Interviewer: The starting design is a nanobody against a STAS domain-containing protein from Streptomyces.

Target: MPPSYEPLHVEIVSLRDHVLVRVRGELDCDTGPDLFATLAPLAHHRVELDFSQVHFMDSTGLNILRSQRRASRQAGGDLCLRLYTPPVRRVLDVTRTFDYLTAPCDA

Nanobody: QVQLVETGGGLVQPGGSLRLSCTASGFISSNGGLVWYRQAPGKQRELVALIHLGTGFKQYTDSVRGRFTISRDNTKNMVYLQMNSLKPEDTAVYYCNVSSASSWGQGTQVTVSS

Co-folded model of the target and the binder:
């Protein structure tokens, strides 16, 4: 039987001093585990997220990002949101998380 | 397809403890993520805790950090959520889900009331 939902499409690009993660799709309770499965192994890396093809994100997606940034900093890495769409920006504004998630990764 | 069964819920007093179990009836990738969510009446499902099945990396939402512990038993295809210092606001149906294509289980009811 095929999946009951379409998984996120994620591309990982390893660069010399950081990792770029490009995400496409919608972030919600159905896709949250896929996002987490991708980001968790990268916790000790400096990760920059490209959400330019993410046109929907709910509180689940937001909280995964918040929790991952916290966990990555504790593991010696970091995670920041570099690119985003107006719908994603709107969620970050309403929840007052824009500054936290878009602040550049520590060098 | 993987079937997920949540168990261990019940009625407890504030300050009490419960241990929830998420049992899978099929293959779960060792590189997958397992997430506990909860849903109170009239609210959207919200994140509670996560564990990466390959690395053991764990995350918690702020409201449960320090009170809940997620863990796994690879030999039994099971993930646990230990819930301590329970509060009335923890009252909800708790669900687990995994990174692979799966359907939602029935969940397990946790009620914290005096």
């Amino acid at each position: 039987m095929p999946p009951s939902y379409e998984p996120l499409h994620v591309e990982i690009v390893s660069l010399r001093d950081h990792v770029l993660v490009r995400v496409r799709g919608e972030l919600d309770c159905d896709t949250g585990p896929d996002l987490f499965a991708t980001l968790a192994p990268l916790a000790h890396h400096r990760v920059e997220l490209d959400f330019s093809q993410v046109h929907f994100m709910d509180s689940t997606g937001l909280n995964i990002l918040r929790s991952q940034r916290r966990a990555s900093r504790q593991a010696g890495g970091d995670l920041c949101l570099r690119l985003y769409t107006p719908p994603v920006r709107r969620v970050l504004d309403v929840t007052r998380t824009f500054d936290y998630l878009t602040a550049p990764c520590d060098a | 397809q993987v079937q997920l069964v949540e168990t261990g819920g019940g009625l407890v007093q504030p300050g009490g403890s419960l241990r929830l179990s998420c049992t899978a009836s099929g293959f779960i990738s060792s590189n997958g993520g397992l997430v506990w969510y909860r849903q109170a009446p009239g609210k959207q499902r919200e994140l509670v805790a996560l564990i990466h099945l390959g690395t053991g990396f764990k995350q918690y939402t702020d409201s449960v950090r320090g009170r809940f512990t997620i863990s796994r038993d690879n030999t039994k295809n099971m993930v646990y959520l230990q819930m301590n210092s329970l509060k009335p606001e923890d009252t909800a149906v708790y669900y687990c889900n995994v990174s692979s294509a799966s359907s939602w289980g029935q969940g397990t009811q946790v009620t914290v009331s005096s």

With each chain numbered sequentially, not by an antibody scheme, how does the binder sit?

Designer: All structures and binding outcomes here are computed, not measured. The binder lies against a mostly helical surface and uses much of its framework. Its Y37, R45 and W104 gather at the target's C29–D30 loop, while its V35 and S99 meet target P33. In CDR2, its L50, H52 and Q59 surround target F36, and its F57 reaches target A40, A43 and A71. Binder D62 forms salt bridges with target R66 and R70. Each variant changes the best binder so far, which I call the template.

Interviewer: Would ordering G33D/S102T give me a better binder?

Designer: No, the prediction is a far worse one. Binder G33, in CDR1, grazes target P33, F36 and A37, while binder S102 makes no lasting contact. The variant has no reliable pose. Aspartate may crowd that largely nonpolar patch, but the two changes can't be separated.

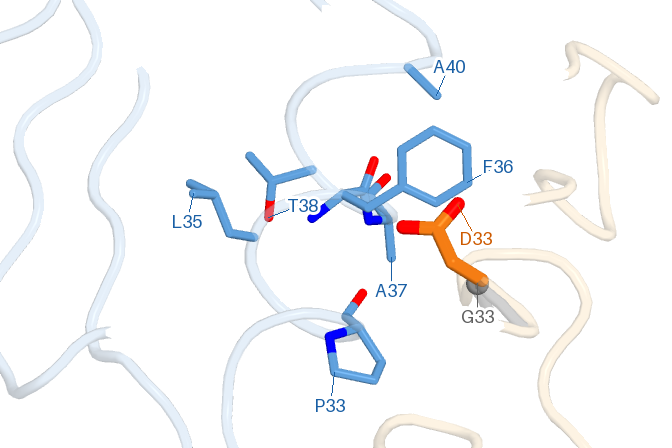
G33D is laid onto the template's pose near target P33, F36 and A37, with the old side chain gray, the new orange and target residues blue. In every panel, a dashed line is a polar contact in that particular model; a bond that most other predictions lack is treated as absent in the text.

Interviewer: True or false: with N31Y, the binder no longer binds as well as the template.

Designer: True, it is predicted to bind far less well. The asparagine only brushes target A37, and with tyrosine no convincing complex emerges. The ring may disturb CDR1, though so faint a contact explains little.

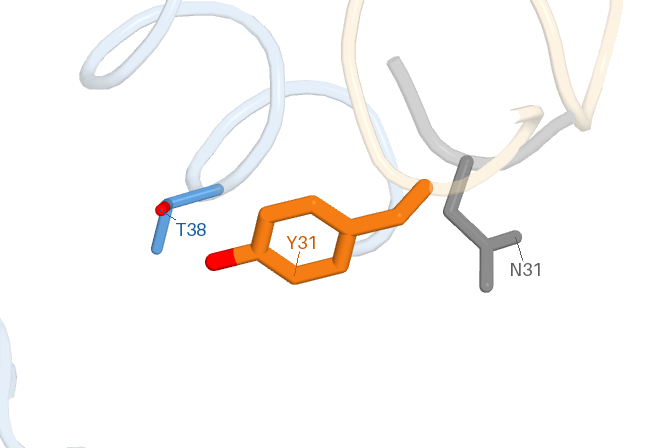
N31Y is overlaid on the template's pose near target T38.

Interviewer: Does G33Q weaken or strengthen binding?

Designer: It sharply weakens predicted binding. Glycine sits just against target P33, F36 and A37, whereas glutamine leaves the binder's placement uncertain. Glutamine is neutral, so size or lost backbone freedom is a likelier problem than charge.

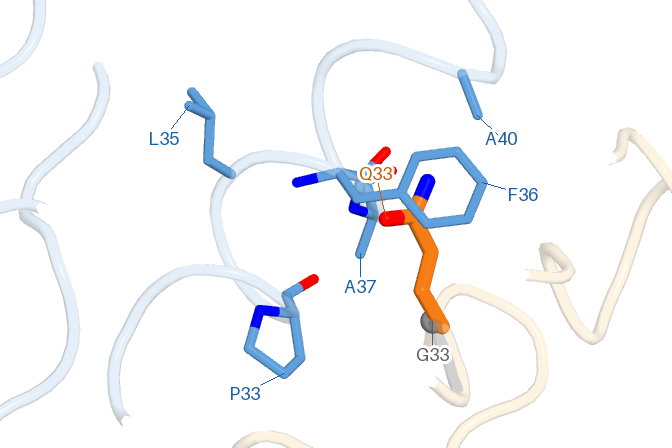
G33Q is shown in the template's pose beside target P33, F36 and A37.

Interviewer: What is your verdict on S99G/A101L: a help, a hindrance or neither?

Designer: A major hindrance, as modelled. Glycine gives up the serine's contact with target P33 and D34, and binder position 101 has no stable partner before or after. The binder shifts, its Y37 leaving target T60 and its L47 leaving target N63 and I64. Either change could be responsible.

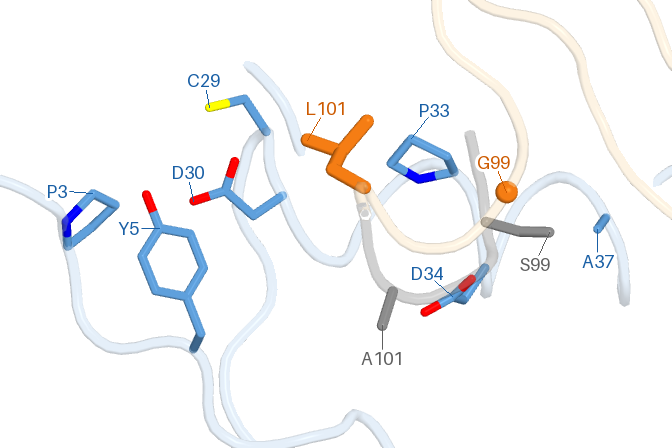
S99G/A101L appears with target residues including D30, P33 and D34.

Interviewer: Could G33R boost affinity?

Designer: No, expected affinity falls steeply. Glycine's light touch on target P33, F36 and A37 gives way to no dependable pose. Target D34 is nearby and could suit a positive charge, but arginine probably doesn't fit.

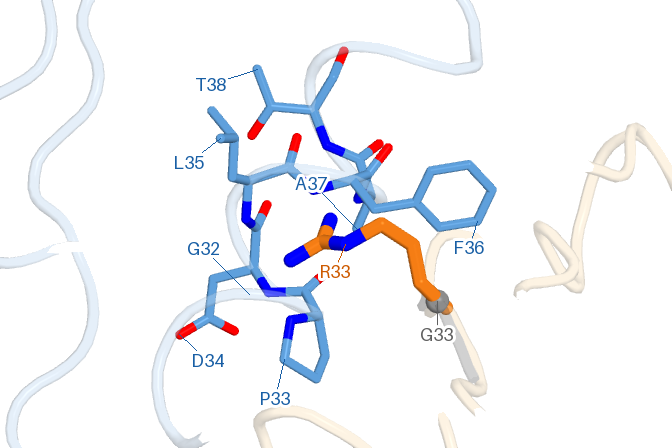
G33R is superimposed on the template's pose near target P33, D34 and A37.

Interviewer: Would S100V give me a better binder?

Designer: No, a much worse one is predicted. Neither serine nor valine holds on to the target here, yet the binder adopts a different pose. Branched valine might reshape CDR3, but the contacts offer no explanation.

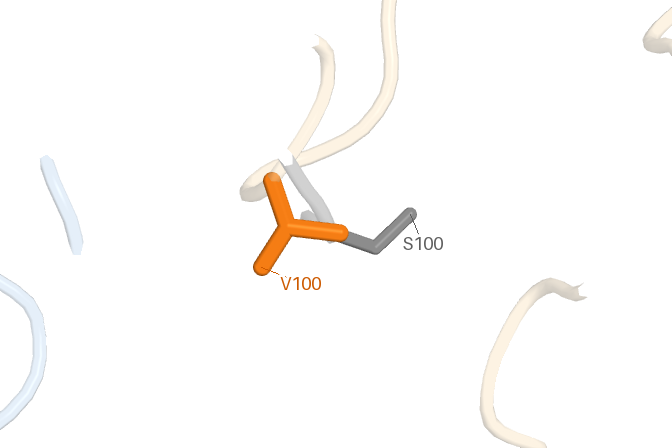
S100V is shown with the old binder laid onto the new pose and no target residue close enough to draw.

Interviewer: True or false: N97L leaves the binder weaker than the template.

Designer: False; it is predicted to bind better. The asparagine, in CDR3, only skims target C29, D30 and P33. Leucine settles against D30 and P33, plausibly because its nonpolar surface suits the proline ring. Although binder Q59 loses its packing against target Q68, N97L joins the template.

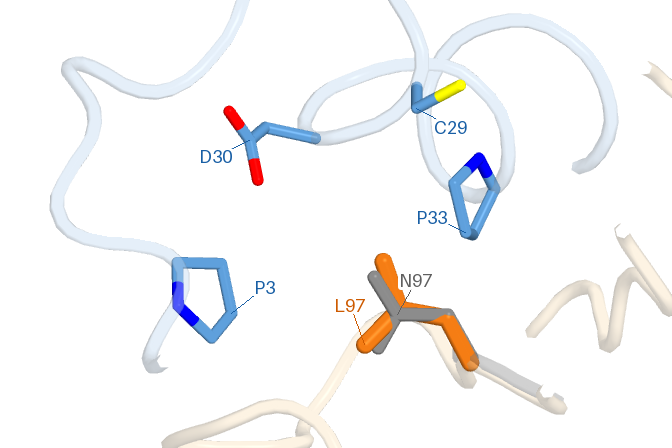
N97L is shown with target C29, D30 and P33.

Interviewer: Does L97S then strengthen binding or weaken it?

Designer: It weakens computed binding. Serine loses the leucine's hold on target D30 and P33, probably because it is too short. Binder S99 gains a hydrogen bond to target D34, but binder Q59 loses its bond to the backbone of target Q68. Leucine stays.

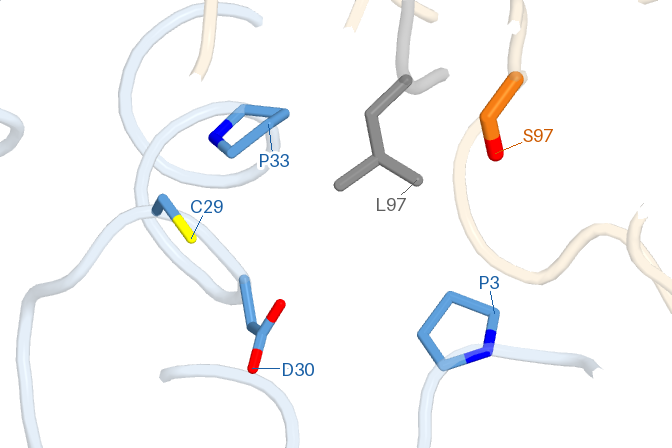
L97S appears beside target C29, D30 and P33.

Interviewer: Is V98F a help, a hindrance or neither?

Designer: A large hindrance in the prediction. Both side chains merely graze target P33, so the ring adds nothing there. Elsewhere, binder R45 and R65 come away from target C29 and R70, and binder Q59 again loses its backbone bond. The effect looks indirect, perhaps through the shape of CDR3.

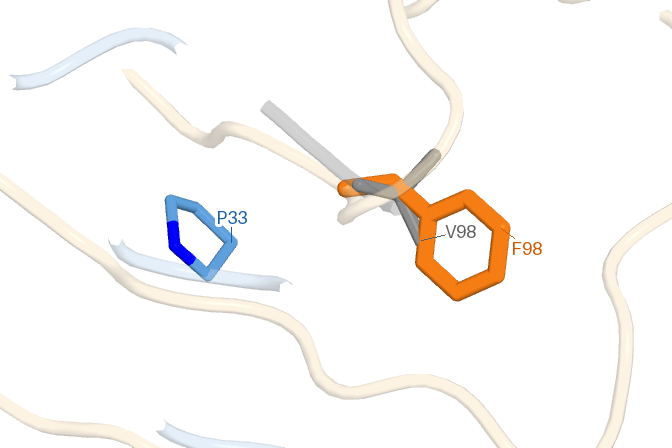
V98F is drawn with target P33.

Interviewer: Could V98L raise affinity?

Designer: No, it is expected to lower it greatly. The faint contact with target P33 disappears and the binder slides: its R45 trades target C29 for a salt bridge with D30, and its Y37 and L47 leave target T60 and N63. Both larger replacements suggest that valine helps position the loop.

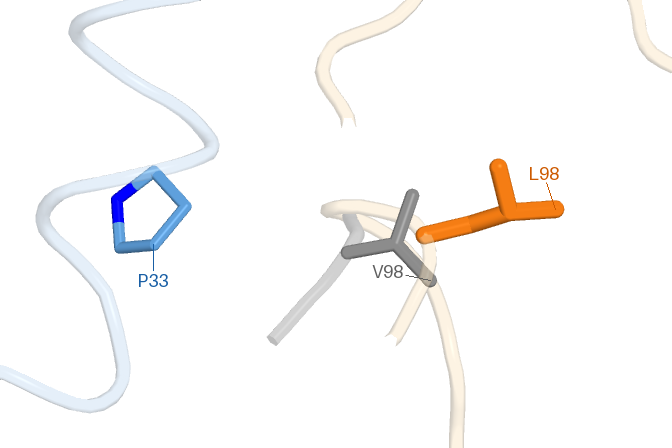
V98L is shown near target P33.

Interviewer: Would ordering L97W get me a better binder?

Designer: No, a far worse one, as computed. Tryptophan fails to keep the leucine's contacts with target D30 and P33, and the binder shifts much as it does with V98L. Being hydrophobic is apparently not enough, and the space seems to suit a medium side chain.

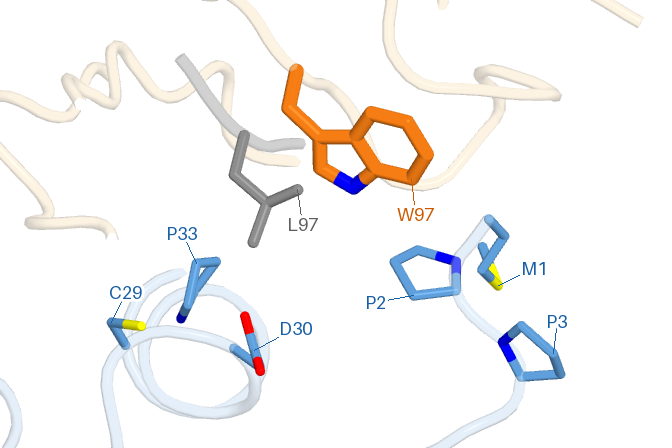
L97W appears with target residues including C29, D30 and P33.

Interviewer: True or false: L50F/T55A binds less well than the template.

Designer: True, by a wide predicted margin. Binder L50 rests against target F36 and I64, while binder T55 has no consistent contact in this template. The variant can't be placed with confidence. Phenylalanine may overfill the leucine's space, although neither change appears alone.

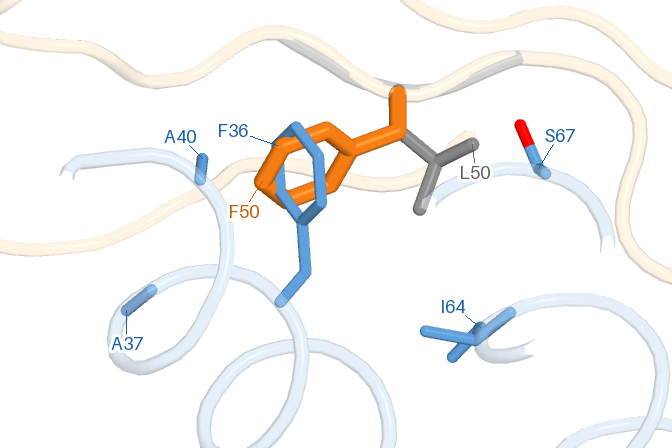
L50F is laid onto the template's pose near target F36 and I64.

Interviewer: Does I51F/S99I weaken or strengthen binding?

Designer: Neither; modelled binding is about steady, so neither change is kept. Binder position 51 only brushes target F36 either way. Binder S99 touches lightly in this template, whereas isoleucine presses against target P33, D34, F36 and A37. But the pose shifts, and binder Y37 and L47 lose target T60 and N63, so gains and losses may cancel.

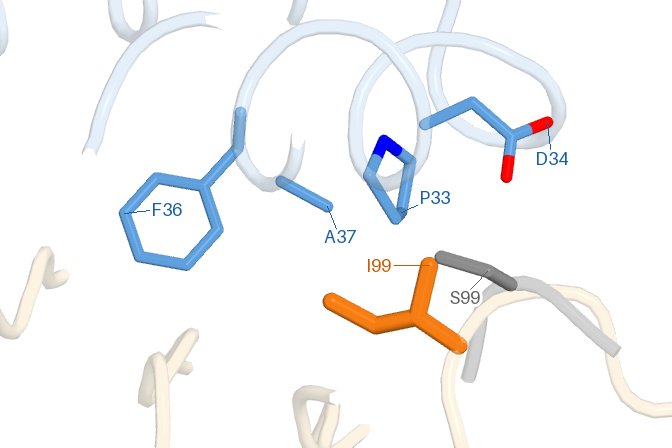
S99I is shown with target P33, D34, F36 and A37.

Interviewer: And your verdict on G32F/F57Y?

Designer: Neither help nor hindrance to predicted binding, so the template stands. Binder position 32 still only skims target A37. At binder position 57, tyrosine keeps target A40 and exchanges A43 for F36 and A71. Possibly offsetting that, binder H52 loses its hydrogen bond to the backbone of target A37, and binder R45 leaves target C29.

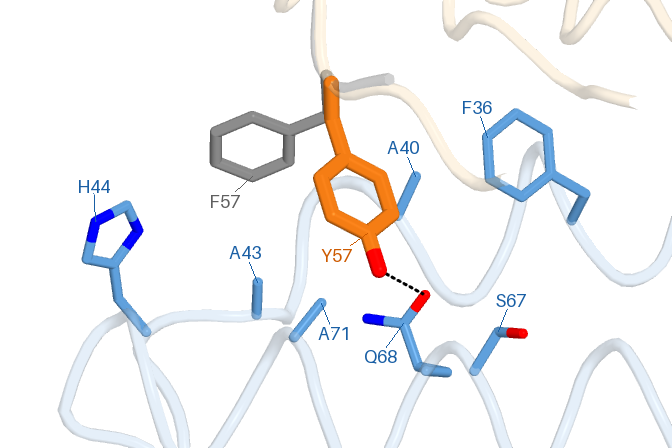
F57Y appears among target F36, A40, A43 and A71.

Interviewer: Could G33F boost binding?

Designer: No, predicted binding drops heavily. A ring might seem suited to target P33, F36 and A37, which glycine hardly reaches, but no credible pose results. Charged, polar and aromatic replacements all fare alike, suggesting a need for glycine's smallness or flexibility.

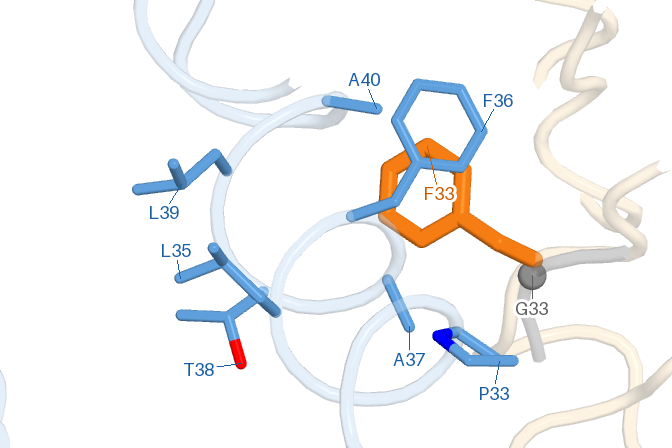
G33F is overlaid on the template's pose beside target P33, F36 and A37.

Interviewer: Would V35W make a better binder?

Designer: No, I expect a far worse one. Valine sits directly against target P33, and with tryptophan the binder has no trustworthy placement. The bulky ring probably holds the two surfaces apart.

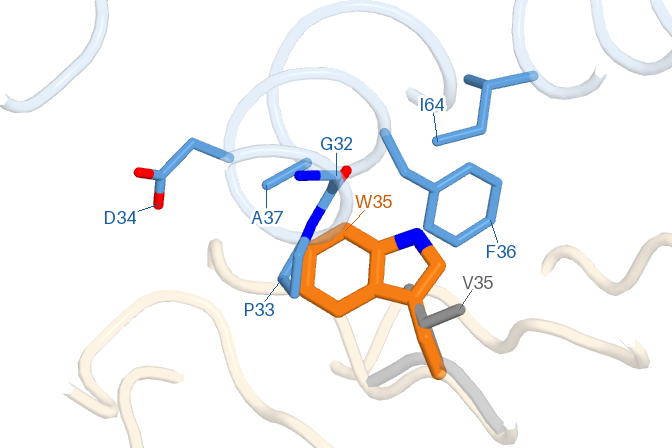
V35W is placed in the template's pose near target P33, F36 and I64.

Interviewer: True or false: with I51Y/F57L, binding falls below the template's.

Designer: False; predicted binding improves, and both changes enter the template. Tyrosine at binder position 51 only grazes target F36, as isoleucine does. Binder L57 keeps target A40 and meets A71 in place of A43. Leucine may fit neatly between those alanines, or tyrosine may support CDR2, so the credit belongs to the pair.

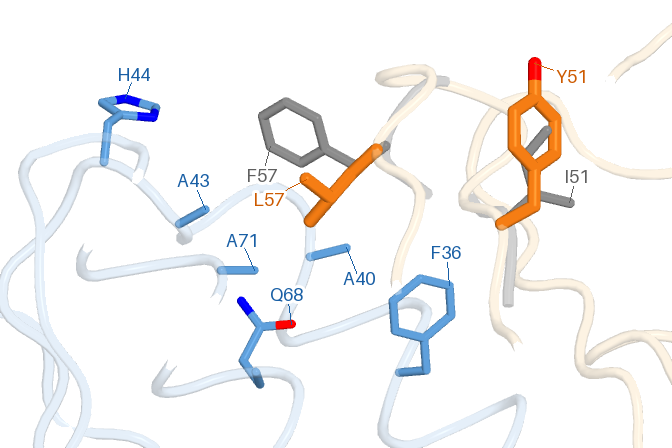
I51Y/F57L is shown with target F36, A40, A43 and A71.

Interviewer: Does T55V weaken or strengthen binding?

Designer: It greatly weakens modelled binding. In this template, binder T55 rests on target P41. Valine instead meets target A71, Q74 and A75 in a shifted pose, and binder V35, Y37 and L47 lose target P33, T60 and N63, respectively. Threonine and valine are similar in shape, so the hydroxyl may matter, or the extra nonpolar surface may favor another placement.

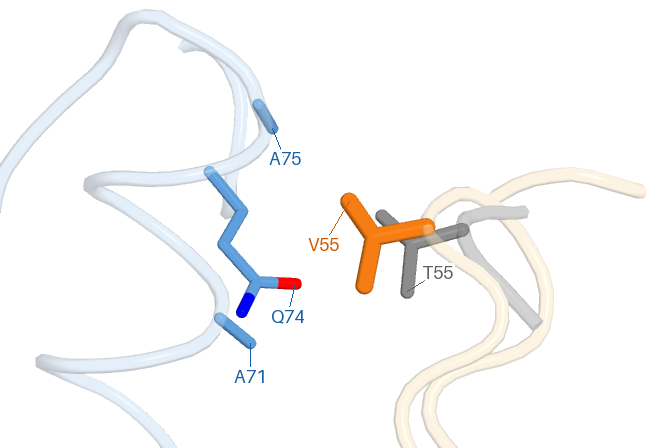
T55V is shown near target A71, Q74 and A75, with the old binder laid onto the new pose.

Interviewer: Which design is best overall?

Designer: The one carrying I51Y/F57L/N97L. It has a confidently modelled interface and is predicted to bind far better than the start.

Final design: QVQLVETGGGLVQPGGSLRLSCTASGFISSNGGLVWYRQAPGKQRELVALYHLGTGLKQYTDSVRGRFTISRDNTKNMVYLQMNSLKPEDTAVYYCLVSSASSWGQGTQVTVSS

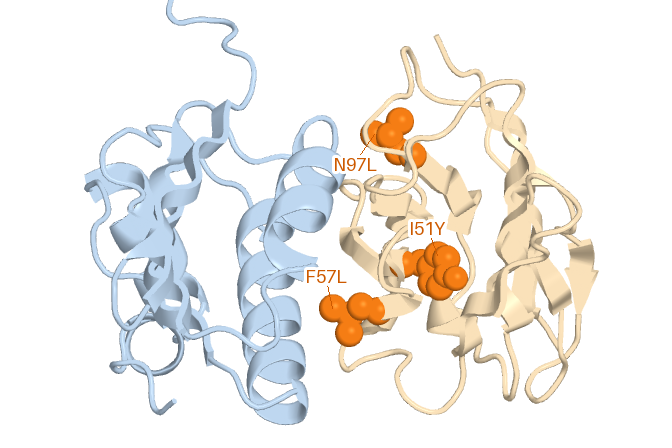
The whole complex shows the target in pale blue and the binder in pale orange, with I51Y, F57L and N97L as orange spheres.

Interviewer: So what does this target want from a binder?

Designer: The predictions favor moderately sized nonpolar side chains against its helices: binder V35 and L97 at target P33, binder L50 at target F36, binder L47 at target N63 and I64, and binder L57, introduced together with Y51, at target A40 and A71.

Around these, the favored design uses rings that both pack and hydrogen-bond: binder Y37, W104 and H52 at target C29, D30 and A37, respectively. Binder Q59 hydrogen-bonds to target S67 and Q68, and binder D62 pairs with target R66. No variant changes these residues, so their importance is inferred from contacts.

The predictions also favor keeping the binder's G33, T55 and V98, and caution at its N31 and S100, however little they touch. They argue against tryptophan at binder positions 35 and 97, against shrinking L97 to serine, and against gaining new contacts at the price of pulling the framework off target T60 and N63.